Side-chain swaps in a minibinder against a plasmid stabilization protein

The binding site on this plasmid stabilization system protein from Bacteroidota mixes exposed aromatic rings with lysines and arginines, many of them on loops. A binder has to cover the greasy surfaces while leaving the charged tips with water or a polar partner.

Target sequence: MKYNLDFIDEVNEDVANAYKFYESKRTGLGEEFLKHLETYFDRIQSEPFHFPEKRKPYREAFIKRFPYIIVYEIVEKSIIIYAIFNTWQDPDKNLAKNI

Starting minibinder, a helical chain of 77 residues: QNFEYLDALSSEFIKLFQEMWDRFDEFMEEGPSEEEFEEFLEEIEEILKENGASEHQIEAELEFLRQEFLYKKSKRQ

Predicted structure:
Amino acid sequence: MKYNLDFIDEVNEDVANAYKFYESKRTGLGEEFLKHLETYFDRIQSEPFHFPEKRKPYREAFIKRFPYIIVYEIVEKSIIIYAIFNTWQDPDKNLAKNI
Amino acid sequence: QNFEYLDALSSEFIKLFQEMWDRFDEFMEEGPSEEEFEEFLEEIEEILKENGASEHQIEAELEFLRQEFLYKKSKRQ
Repeated sequence: MKYNLDFIDEVNEDVANAYKFYESKRTGLGEEFLKHLETYFDRIQSEPFHFPEKRKPYREAFIKRFPYIIVYEIVEKSIIIYAIFNTWQDPDKNLAKNI
Repeated sequence: QNFEYLDALSSEFIKLFQEMWDRFDEFMEEGPSEEEFEEFLEEIEEILKENGASEHQIEAELEFLRQEFLYKKSKRQ
């Protein structure tokens, strides 16, 4: 069974901000971040129940090599990506809490 | 409890994160036991402490390493 992967609009801004941050630290590092992020979107789409439900009904998939997580939910035949955020940030600024 | 995230995003800390995961990948190719993996986590914990990670940051990172260890074991068949 193949799940549809849907993104809320805020995720594009989350990704762009992370990309800019890593590029500011080293040229090419933002591209490495994007490659790992895409890999984890693929893992979520192929194995949506693998990653834990840290705060029901939301699941959290970490991005290897970068201190970021992907917050998502499985709703019928769809996977809804709600946020990516830095796990070392202030949790009061966690976008997942606004959903 | 407040998180301290400014220094955690430094270029040096980003390098530490990437090196830690490189070591994890090399270690996992050896086919470690659960006991050997727990010893590896203890080593990583010390490295993170020496580089200024908070206990909360360390706990989160060790949890992510455990999740990846279990994922790779689930792919063994």

All structures and outcomes here come from computational prediction, and none is measured. Swaps are always in the binder, and each design is compared with the working design, the best so far.

The first design combines F3Q, Y5H and Q57L, and predicted binding is about the same. In the binder's opening loop, position 3 has no steady partner, while H5 keeps the tyrosine's contact with target Q89 but loses D90. On helix 3, leucine lies against target W88 as glutamine did. The starting sequence stays.

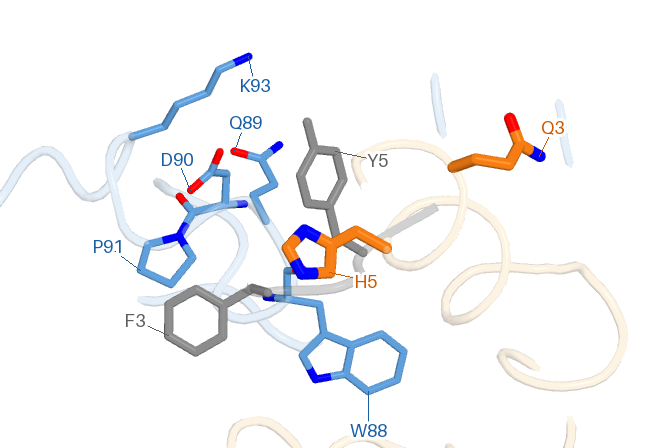
Y5H and F3Q with target W88, Q89, D90 and P91, with old side chains gray, new ones orange and target residues blue. Here and below, any dashes link polar atoms that lie close in one sampled model; the text follows the consensus of the predictions, so the two can differ.

A8P is predicted to improve binding. The loop alanine has no lasting contact, whereas proline rests against target W88 and Q89. Its ring may add nonpolar surface while stiffening the loop. The swap enters the working design.

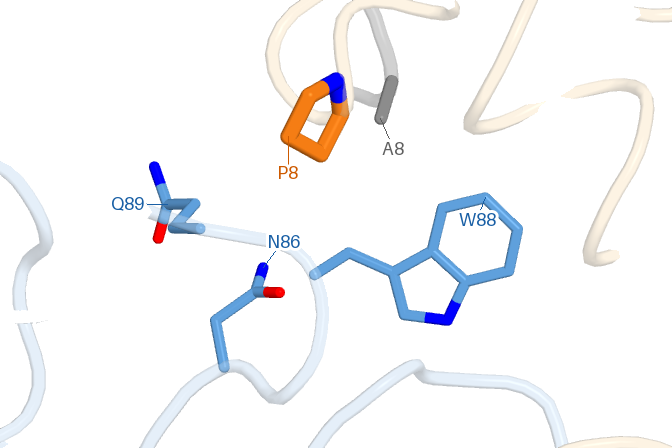
A8P with target N86, W88 and Q89.

With W21S, the modelled interaction gets weaker. The helix 1 tryptophan spans target F62, K64 and R65, but serine reaches only R65. New contacts along helix 3 apparently fail to make up for the lost cover, and the design is dropped.

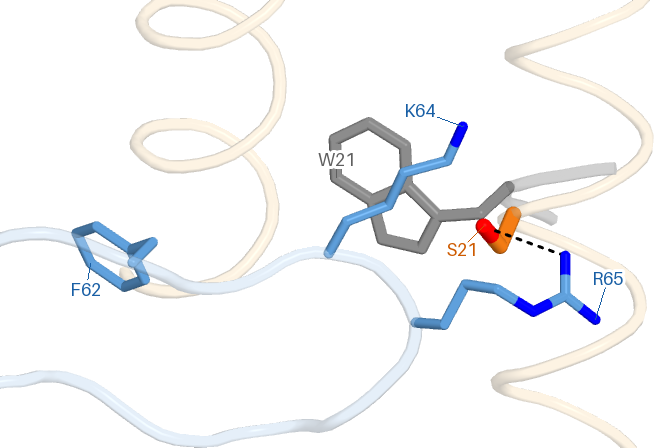
W21S with target F62, K64 and R65.

Together, K15D, W21S and Y71W make the modelled interaction stronger. On helix 1, D15 forms a salt bridge with target R26 where lysine had no partner, and S21 again touches only R65. On helix 3, tryptophan keeps the tyrosine's contacts with target R43 and H50 and adds E47 and F51. Since W21S alone is unfavorable, the gain probably involves one or both of its companions. All three carry forward.

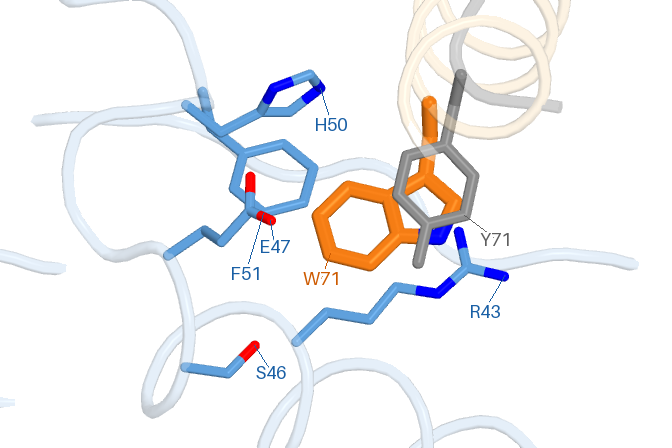
Y71W with target R43, E47, H50 and F51.

F17I is predicted to impair binding. The helix 1 phenylalanine touches target R65, P67 and W88. Isoleucine misses P67, and binder S21 also loses its contact with R65. The shorter side chain seems to fit less well in this setting, so F17 stays.

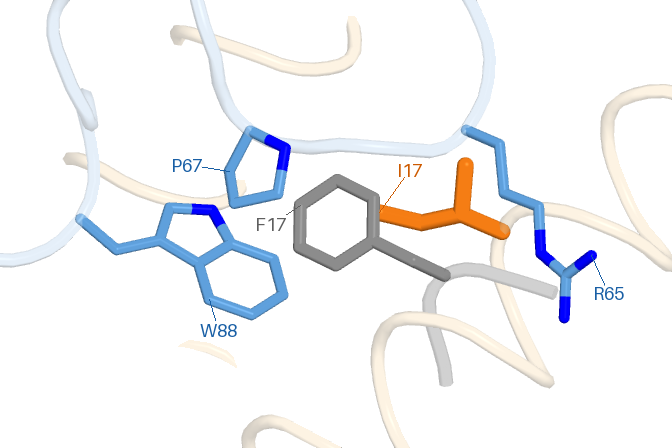
F17I with target R65, P67 and W88.

E61M, W71Y and K75Q, all on helix 3, leave predicted binding essentially unchanged. Methionine meets target W88 more fully than glutamate does, but tyrosine gives up target E47 and F51, and glutamine loses the salt bridge to E47. Gains and losses may cancel, and none of the swaps is kept.

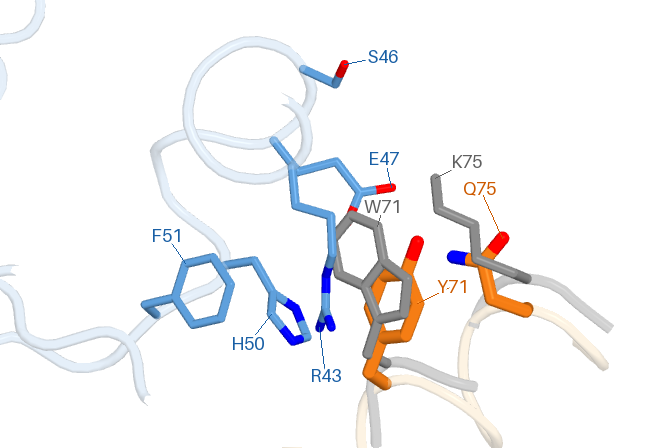
W71Y and K75Q with target R43, E47, H50 and F51.

F64A strengthens the modelled interaction. The helix 3 phenylalanine contacts target F62, I63 and K64, and alanine retains only F62. However, binder S21 now hydrogen-bonds to target K64, binder F24 lies against that lysine, and binder A60 reaches target T87. Removing the ring plausibly lets its neighbors settle onto the target. A64 joins the working design.

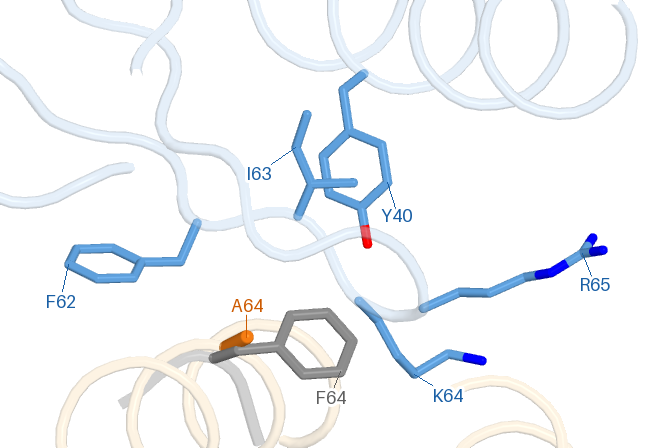
F64A with target F62, I63 and K64.

Q18W weakens predicted binding. On helix 1, glutamine hydrogen-bonds to target R65 and lies along it. Tryptophan trades that bond for wider contact with target L29, R65 and F66, while binder S21, D22 and D25 gain polar links to R65. The added contacts do not explain the result, though the lost bond may matter. Q18 stays.

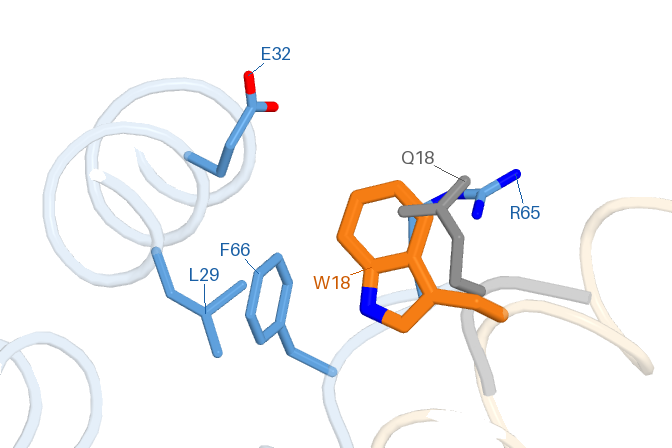
Q18W with target L29, R65 and F66.

E63S makes little difference to the modelled interaction. This helix 3 position loses its salt bridge to target K54 but still touches F62, and binder Q67 gains contact with target F51. The bridge appears dispensable, perhaps because water competes for both charges. The swap is not adopted.

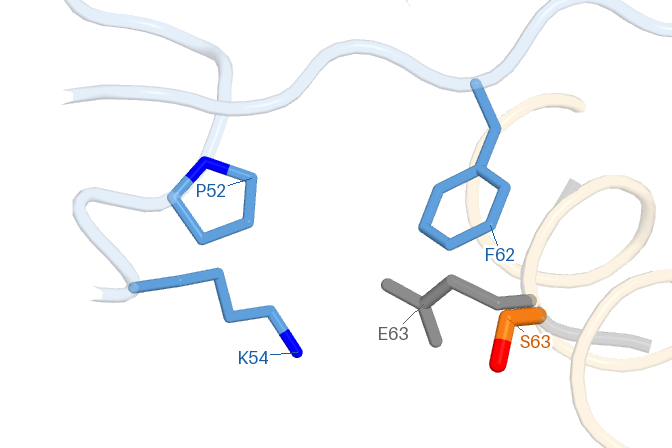
E63S with target P52, K54 and F62.

With F3V, predicted binding holds steady. Neither side chain makes a lasting target contact from the opening loop, and the working design stands.

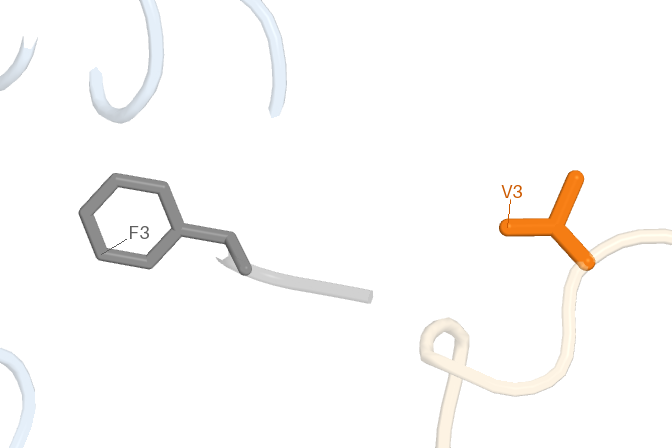
F3V, with the old binder laid onto the new pose and no target residue near enough to draw.

Pairing L6A with Q57K leaves the modelled interaction about as strong. The loop leucine rests on target F21, which alanine only grazes. At position 57, lysine, like glutamine, lies against target W88 and makes a backbone-mediated hydrogen bond with it. Neither swap is retained.

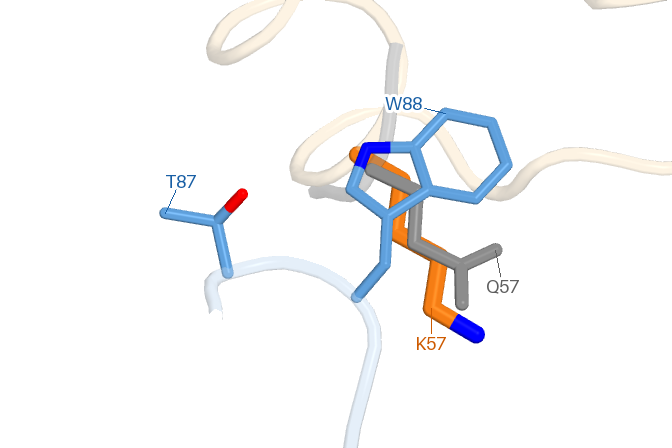
Q57K with target T87 and W88.

S21L is predicted to impair binding. Leucine touches target K64 and R65, and new polar contacts form around R65, but the serine's hydrogen bond to K64 disappears and binder Q18 no longer lies along R65. Size alone is an unlikely cause, since tryptophan outperforms serine in an earlier background. Serine's value probably depends on the bond that appears with F64A, and it stays.

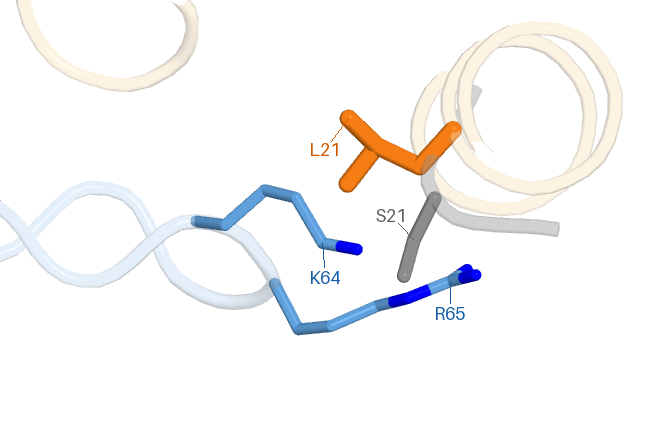
S21L with target K64 and R65.

N2D with F13Y has no clear effect on predicted binding. Loop position 2 has no steady partner either way. On helix 1, tyrosine loses the phenylalanine's contact with target W88, seemingly at little cost. The design is set aside.

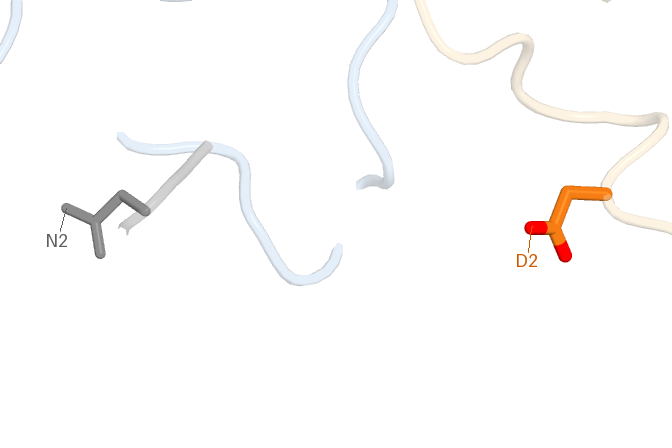
N2D, with the old binder overlaid on the new pose and no target residue close enough to show.

With L6M, D25R and Q67E, the modelled interaction gets much weaker. Methionine loses the loop's contact with target F21. Arginine removes the helix 1 salt bridge to target K64 and brings positive charge toward a basic patch. On helix 3, glutamate keeps a hydrogen bond to the backbone of target F62 but loses the one to E60, as might be expected without glutamine's amide donor. The blame cannot be assigned to one swap, and all are discarded.

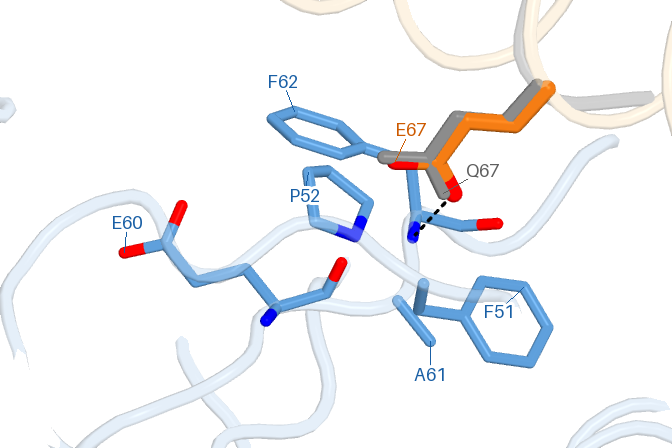
Q67E with target E60, A61 and F62.

Combining F17I and K75Q is predicted to improve binding. Isoleucine now keeps the phenylalanine's contacts with target P67 and W88 and adds R65, while binder L16 also reaches W88. Glutamine replaces the salt bridge to target E47 with a hydrogen bond. Both swaps appear in earlier designs that bring no gain, so their surroundings, here including A64 and W71, may matter. Their contributions cannot be separated, and both are kept.

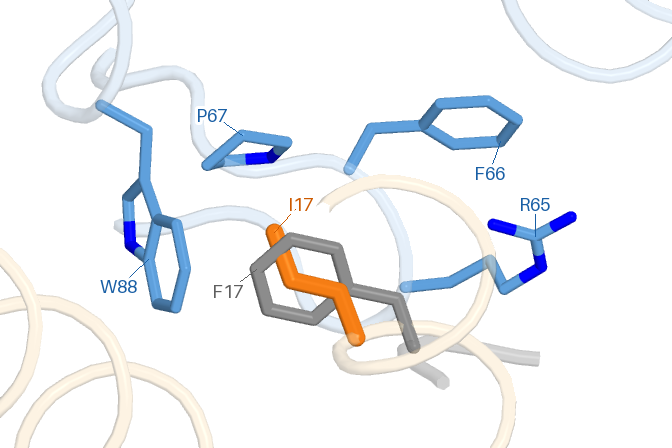
F17I with target R65, F66, P67 and W88.

L9E, Q18W and L62F together weaken the modelled interaction. Loop position 9, previously unengaged, now touches target F21 and hydrogen-bonds through its backbone to K25, while position 62 on helix 3 stays free of the target. W18 again spreads over target L29, R65 and F66, with backbone-mediated bonds to R65 in place of glutamine's side-chain bond. Its earlier result makes Q18W the likeliest cause, and the design is dropped.

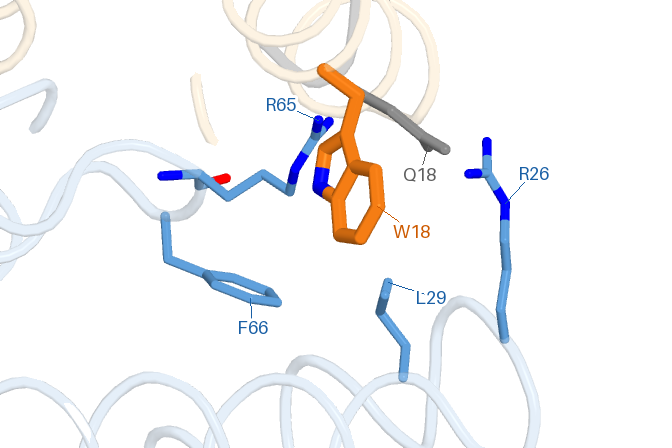
Q18W with target R26, L29, R65 and F66.

The best design overall carries A8P, K15D, F17I, W21S, F64A, Y71W and K75Q. It is predicted to bind far better than the start, and its interface is modelled with confidence.

Final sequence: QNFEYLDPLSSEFIDLIQEMSDRFDEFMEEGPSEEEFEEFLEEIEEILKENGASEHQIEAELEALRQEFLWKKSQRQ

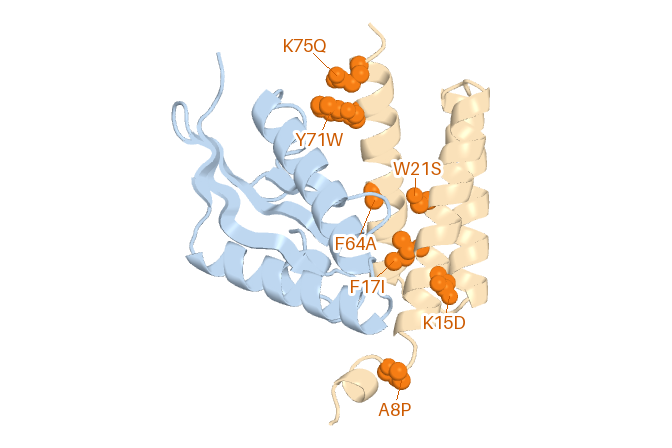
The final complex, with the target pale blue, the binder pale orange and side chains that differ from the start as orange spheres.

The predictions favor an interface carried by helices 1 and 3. Nonpolar side chains suit the target's rings: binder I14 meets target F21 and Y22, binder F13, L16 and I17 gather around target W88, and a broad aromatic at binder 71 spans target R43, E47, H50 and F51. Small residues at binder 64 and 21 seem to work together, with alanine making room and serine bonding to target K64. Binder P8 and D15 arrive with predicted gains, although neither holds a steady contact in the final model.

The favored polar pairs are binder Q18 with target R65, D25 with target K64, Q67 with the backbone of target E60 and F62, and Q75 with target E47. Binder E68 pairs with target R43 but, like I14, is never varied. The models argue against tryptophan at 18, leucine at 21, and the combination that includes reversing the charge at 25 and removing the amide at 67. They show little to gain at positions 2 and 3. On this site they favor side chains that fit with their neighbors and preserve the polar bonds to target K64 and R65, even where a larger residue would touch more.